# Fitting a minibinder to a Marinicaulis monooxygenase

The surface covered by our binder was a pair of helical stretches, rich in alanine and dotted with prolines and lysines, on an antibiotic biosynthesis monooxygenase from Marinicaulis.

The target sequence: MIVVSGRIVVKEGALKKLRPVMQAMLAASRAEPGCIEYHYGPDLSDPDAFLVLEKWESWETLEAHFEKPHLKAWRAALAGAGLVSRTMWAADERELKEV

The starting design, a 92-residue minibinder: SEEERKQAEDAFIGANRATIIVLESDDSDEVKKQIKLLEELIDELENGNDVEKVKKLLKKYVEVSKKVPSEKIEEMRDILVEFHEAYIEANR

This is the structural model for those sequences.
């Protein structure tokens, strides 16, 4: 199982207008083959930042996600609204422990 | 099924909203026409159910968007057409 985590920061005020697109992105991504979990969460320390958590069955299902039209639309909207920073990591879960 | 229809509808609404965000920094009259058509598409998808009206609005959007040479407009147009085709298939 592949775990993806990240943090995205946008320009001041951009997150409010992005929210409906973020909701569409979540719904479409959760419907993809091999998507186990897909979440956006607020960063309580920064109102212009949000956290990303994803779980995928395999590297192949995650790689297929990169080609989806809803992801392409999302990346374009993010750039148009004003992306400040994007940090994303993926790891194989077998090296994770429940705490 | 009704669930598949709703999923395709919501996805198409999302693509229209994403396109507006990409376009809204441009104050030109030609781009404002595009945004207005996308807003009409969203309104019909959310508040109506006239598939033929949706087809006409997208066709008009495609025509209007081609009058402005822009790589990002071309990219968003191609994405919207893909969502439109999924919407039509779900409403057969």
């Amino acid at each position: 199982m592949i775990v993806v985590s990240g943090r995205i920061v946008v320009k001041e005020g951009a997150l409010k207008k992005l929210r409906p697109v973020m909701q569409a992105m979540l719904a479409a991504s959760r419907a993809e083959p091999g998507c186990i979990e897909y979440h956006y969460g607020p960063d309580l320390s920064d109102p212009d930042a949000f956290l990303v958590l994803e779980k995928w069955e395999s590297w192949e299902t995650l790689e297929a996600h990169f080609e989806k039209p809803h992801l392409k639309a999302w990346r374009a909207a993010l750039a148009g609204a004003g992306l400040v920073s994007r940090t994303m990591w993926a790891a194989d879960e077998r090296e994770l422990k429940e705490v | 099924s009704e669930e598949e229809r709703k999923q395709a509808e919501d996805a198409f609404i999302g693509a229209n909203r994403a396109t507006i965000i990409v376009l809204e920094s441009d104050d030109s009259d030609e781009v404002k026409k595009q945004i207005k058509l996308l807003e009409e598409l969203i309104d019909e998808l959310e508040n109506g159910n006239d598939v033929e009206k949706v087809k006409k609005l997208l066709k008009k959007y495609v025509e209007v968007s081609k009058k402005v040479p822009s790589e990002k407009i071309e990219e968003m147009r191609d994405i919207l057409v893909e969502f439109h085709e999924a919407y039509i298939e779900a409403n057969r």

The binder met this surface with its first and fourth helices. At each step we compared a variant with the template, meaning the best design so far. Every structure and outcome here was computed, not measured in a laboratory.

## 1. E24A

Against the template, the E24A variant lost heavily on predicted affinity. Glu24, on the binder's first helix, had formed a salt bridge with target Lys17. Alanine cannot supply that charge, which may explain why no reliable complex emerged.

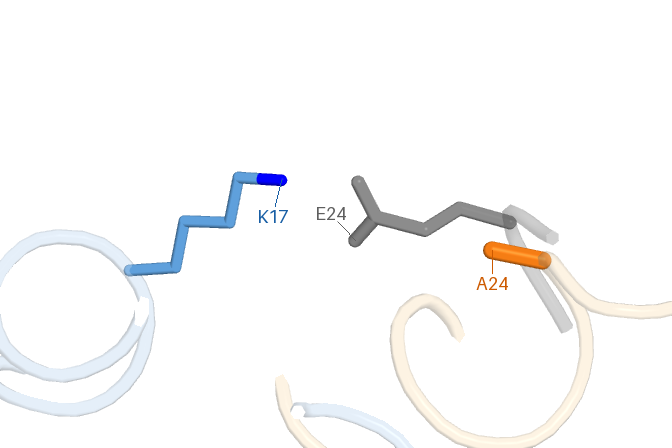
E24A beside target Lys17, with the old side chain gray, the new one orange and target residues blue. Only one of the repeated predictions is pictured each time, with dashes for its possible hydrogen bonds; the text counts only contacts that most of the models share.

## 2. M76V and I79W

We flagged M76V with I79W as probably far looser than the template. On the binder's fourth helix, Met76 had rested on target Ala76, and Ile79 on target Lys72 and Ala73. The variant had no convincing placement. Valine may have been too short or tryptophan too bulky; the pair could not tell us which.

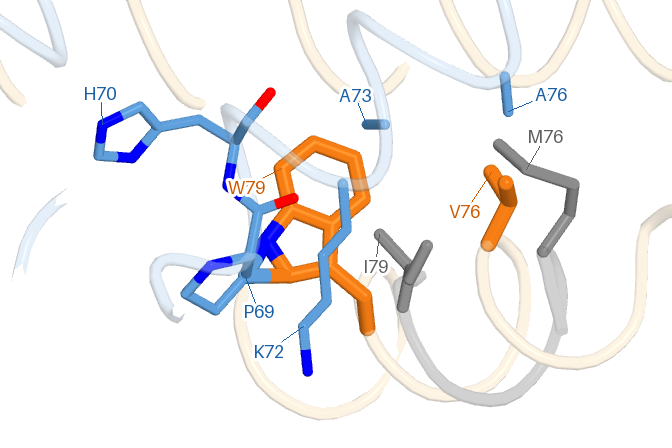
M76V and I79W near target Lys72, Ala73 and Ala76.

## 3. V22I and F83L

The binder with V22I and F83L was expected to bind much less avidly than the template. Its Val22 had lain against target Ala76, and its Phe83 against target Pro69 and His70. Both sites stayed hydrophobic, yet the docking became uncertain, and this step alone could blame neither edit.

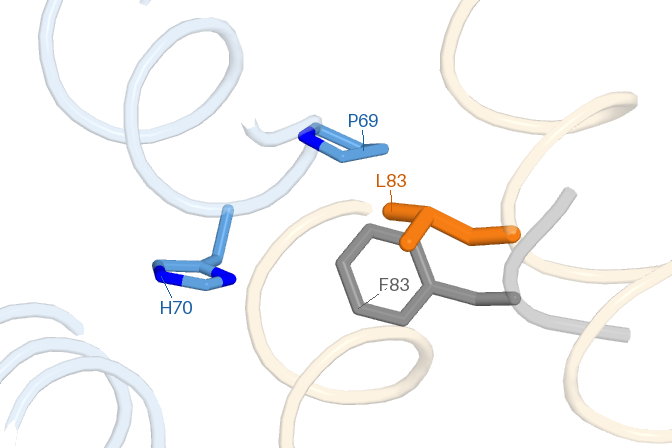
F83L with target Pro69 and His70.

## 4. I79M and E82Y

The I79M and E82Y variant fell far behind the template in predicted affinity. Binder Ile79 had covered target Lys72 and Ala73, while Glu82 leaned on target Pro69. A more flexible chain and a large ring arrived together, and either could have cost the binder its defined position.

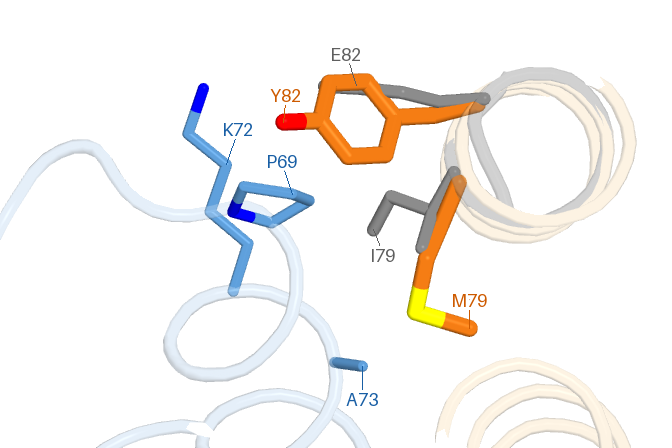
I79M and E82Y, laid onto the earlier pose, near target Pro69, Lys72 and Ala73.

## 5. V22I

V22I alone came out as probably much looser than the template. One extra carbon facing target Ala76 left no trustworthy complex, suggesting little spare room there. This edit was therefore enough to account for step 3.

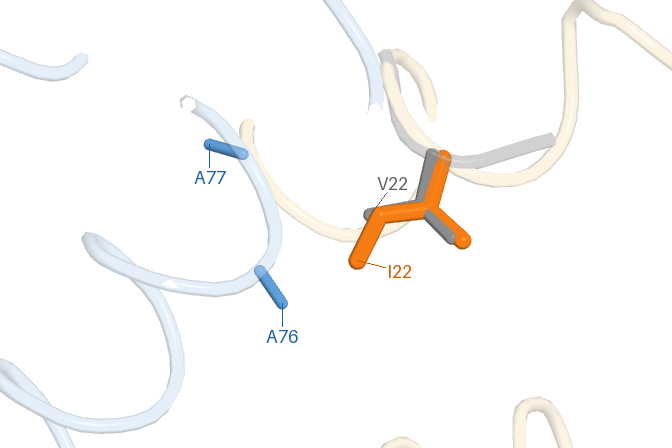
V22I facing target Ala76 and Ala77.

## 6. I21M

With I21M, the binder was predicted to hold the target far less avidly than the template did. Its Ile21 had nestled among target Leu18, Ala77 and Ala81, spanning both helical stretches. Methionine is hydrophobic too, but unbranched and flexible, and it gave no settled placement.

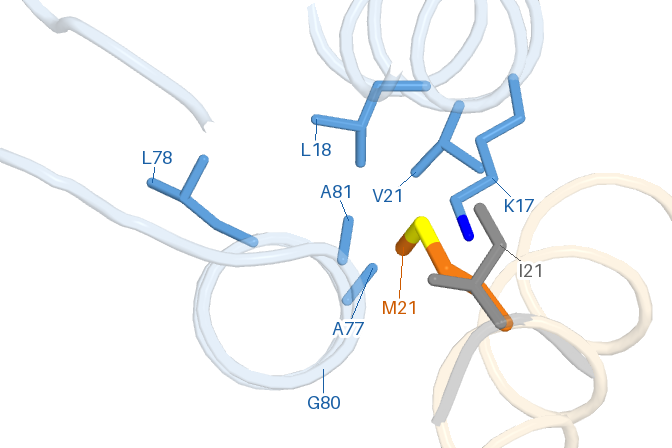
I21M, laid onto the earlier pose, among target Leu18, Ala77 and Ala81.

## 7. F83V

Against the template, F83V lost badly on computed affinity. The binder's phenylalanine had covered target Pro69 and His70; with valine, the docking was unresolved. Perhaps this short side chain, which also favors helices less, could not reach the proline.

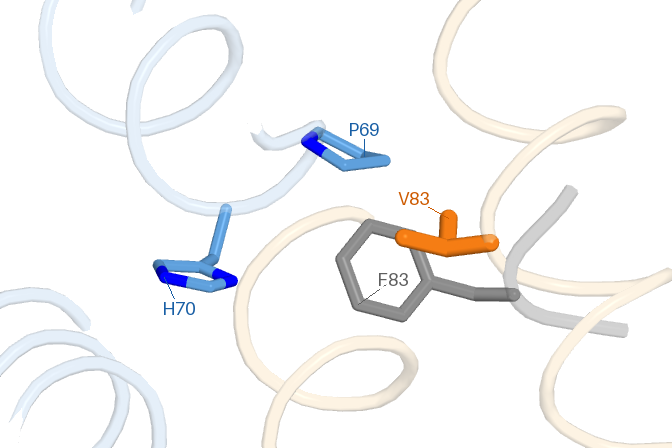
F83V opposite target Pro69 and His70.

## 8. I21V

We marked I21V as probably far looser than the template. Valine kept isoleucine's branching but had one carbon fewer to offer target Leu18, Ala77 and Ala81. No dependable complex formed, so length seemed to matter as well as shape.

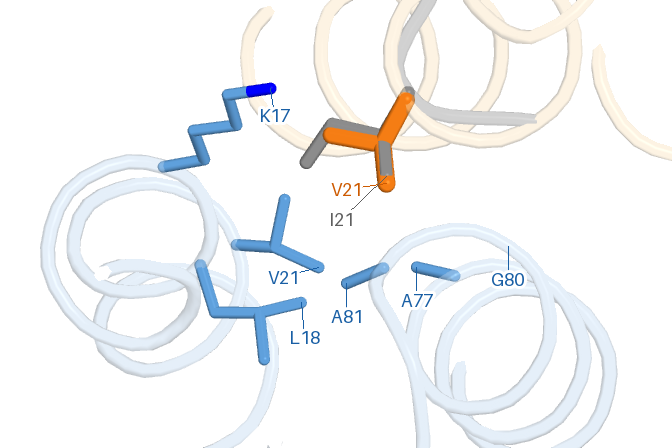
I21V near target Leu18, Ala77 and Ala81.

## 9. I21K

The I21K binder was expected to bind much less avidly than the template. It brought a positive charge to the same nonpolar patch, near target Lys17, and could not be placed with confidence. Together, the three replacements suggested a site closely matched to isoleucine.

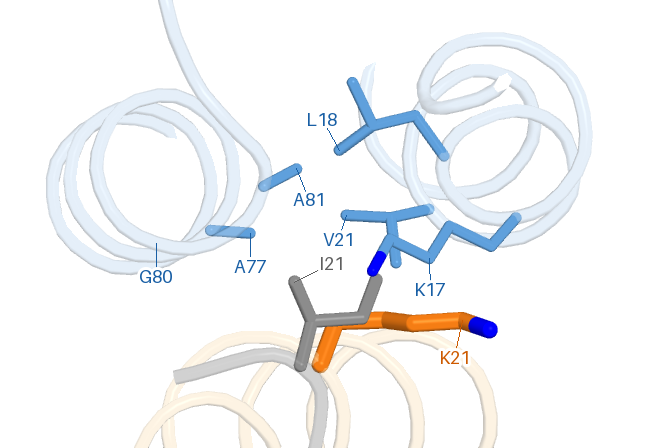
I21K, laid onto the earlier pose, near target Lys17, Leu18, Ala77 and Ala81.

## 10. R17V

R17V trailed the template by a wide margin in predicted affinity. Arg17, on the binder's first helix, had only grazed target Pro20 and Val21, yet with valine the complex was no longer well defined. Such light contacts did not explain so large a loss.

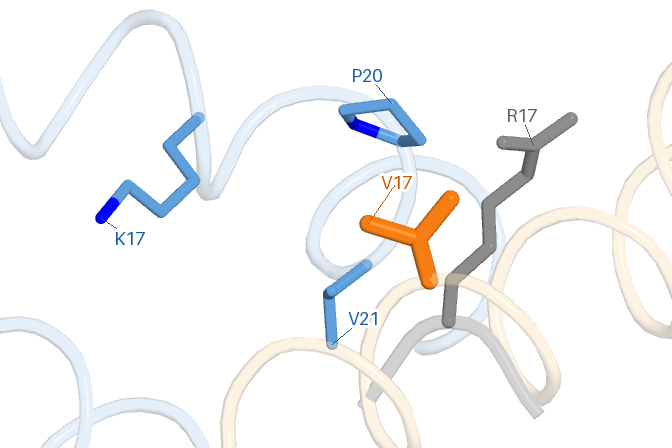
R17V near target Pro20 and Val21.

## 11. E82L and F83Y

E82L with F83Y registered as probably much looser than the template. Both original binder residues had touched target Pro69, with Phe83 also reaching His70. Removing a charge and adding a hydroxyl left no credible arrangement, and we could not separate the two effects.

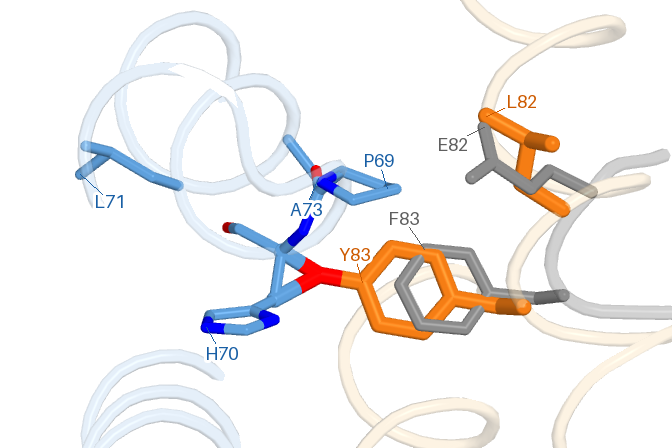
E82L and F83Y beside target Pro69 and His70.

## 12. R17Y

The binder with R17Y was predicted to bind more avidly than the template. Where arginine had brushed target Pro20 and Val21, tyrosine packed against Pro20, and binder Ile21 gained contact with target Gly80. Aromatic rings often sit well on proline, so tyrosine plausibly supplied a broad face that arginine and valine had not. This variant became the template.

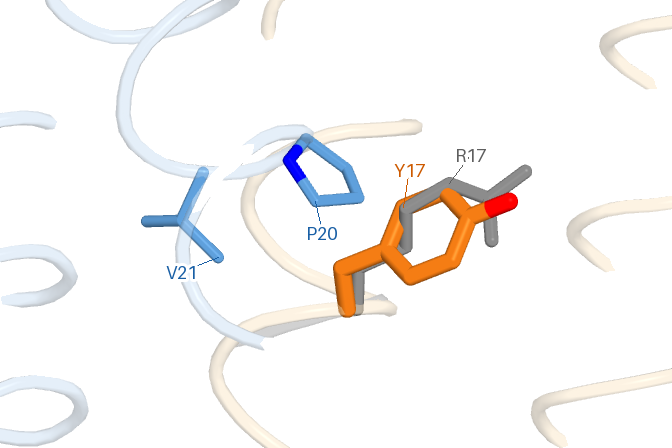
R17Y with target Pro20 and Val21.

## 13. D10M

Against the new template, D10M roughly tied on predicted affinity. Asp10, on the binder's first helix, had skimmed target Ala24; methionine lay on Ala24 and Ala27, while binder Ile21 and Glu24 added packing against target Lys17. The extra contacts brought no clear benefit, and we kept the template.

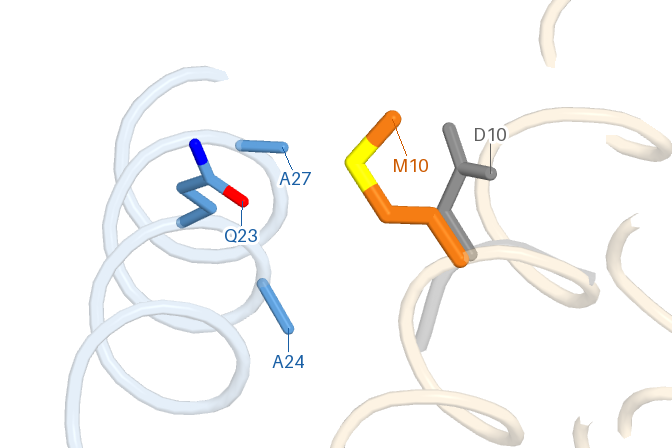
D10M near target Gln23, Ala24 and Ala27.

## 14. D10M and F83L

We flagged D10M with F83L as probably tighter than the template. Binder Met10 packed on target Gln23 and Ala27, replacing aspartate's faint touch on Ala24. Leu83 kept target Pro69 but gave up His70, and binder Ile79 now reached Pro69 too.

Since D10M alone had tied, leucine appeared to make the difference, at least alongside Met10. It may have let the fourth helix settle around the proline while keeping a reach that valine lacked. Both edits entered the template.

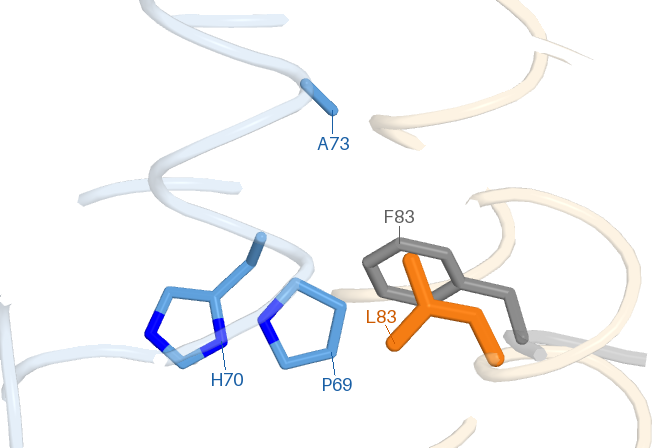
F83L near target Pro69, His70 and Ala73.

## 15. A11T and L58F

The binder with A11T and L58F was expected to bind about as avidly as the template. Its Ala11 had glanced off target Ala28; threonine added equally faint contacts with Ala24 and His70, and binder Gln7 picked up target Ala27. Position 58, on the binder's third helix, made no lasting target contact either way. We carried neither edit forward.

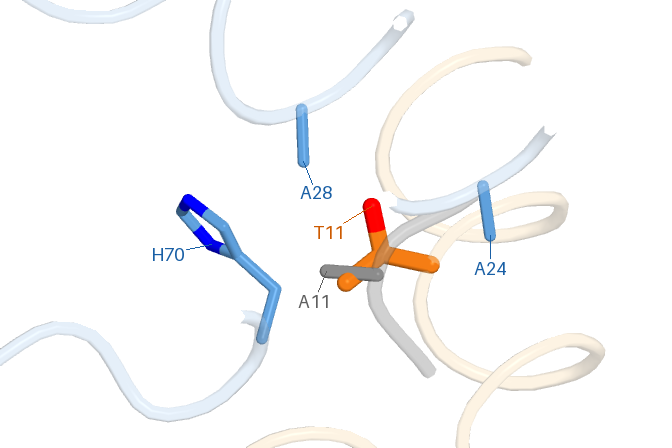
A11T near target Ala24, Ala28 and His70.

## 16. I13A

I13A drew about level with the template in computed affinity. Although on the binder's first helix, neither isoleucine nor alanine steadily engaged the target, which probably explained the indifference. Ile13 stayed.

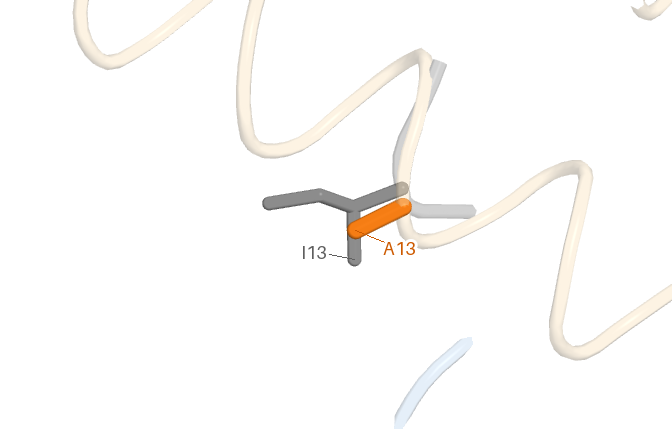
I13A, with no target residue close enough to be drawn.

## 17. A18I

A18I emerged as probably far looser than the template. The binder's small Ala18 had fitted between target Val21 and Ala73. Isoleucine yielded no reliable complex, most likely because its bulk held the helices apart.

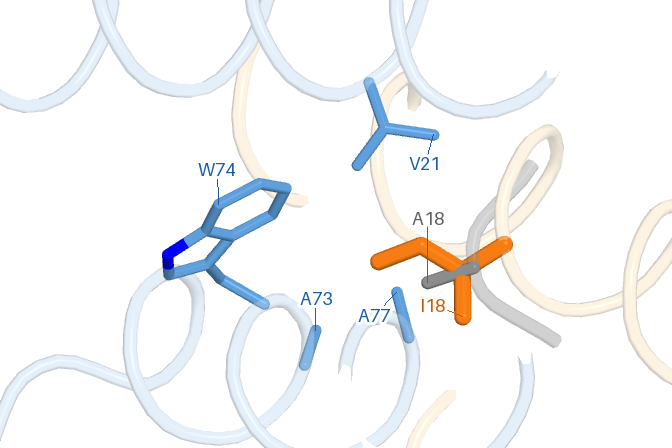
A18I among target Val21, Ala73, Trp74 and Ala77.

## 18. A86Q

With A86Q, the binder was predicted to bind about as avidly as the template. Ala86, on its fourth helix, had no steady target contact, and glutamine only just reached target Pro69. That touch apparently added little, so the template stood.

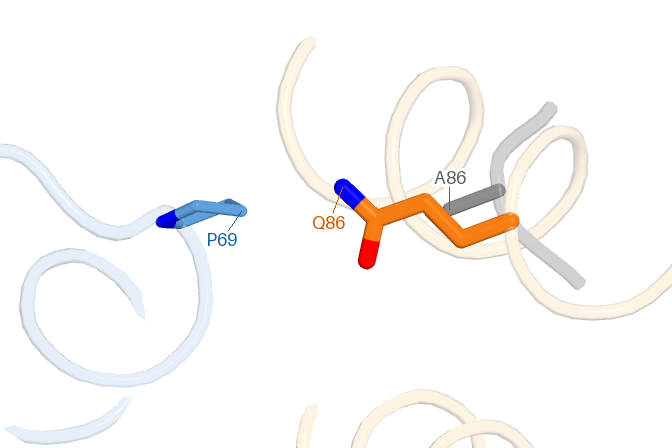
A86Q beside target Pro69.

## What this target wanted

The best design was the one from step 14, carrying D10M, R17Y and F83L. It had a confidently modelled interface and was predicted to bind far better than the start.

The final sequence: SEEERKQAEMAFIGANYATIIVLESDDSDEVKKQIKLLEELIDELENGNDVEKVKKLLKKYVEVSKKVPSEKIEEMRDILVELHEAYIEANR

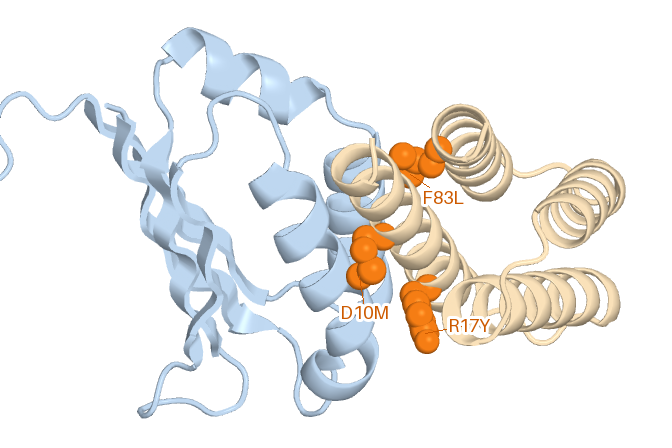
The whole final complex, with the target pale blue, the binder pale orange and side chains that differ from the start as orange spheres.

The predictions favored a closely fitted nonpolar core on the binder's first helix: a small Ala18 between target Val21 and Ala73, Ile21 among target Leu18, Ala77, Gly80 and Ala81, and Val22 on target Ala76. Around it, they favored acidic Glu24 opposite target Lys17 and aromatic Tyr17 on target Pro20.

On the fourth helix, they favored a medium-sized hydrophobic Leu83 against target Pro69, in a design that also had Met10 on target Gln23 and Ala27. Binder Met76, Ile79 and Glu82 lined the target from Pro69 to Ala76, but were changed only in pairs, so their individual needs remained open.

The predictions argued against extra bulk at binder positions 18 and 22, methionine, valine or lysine at 21, valine at 17 or 83, and losing the salt bridge at 24. Light contacts added at the rim made little computed difference, while a single carbon added or removed in the core could undo the modelled complex.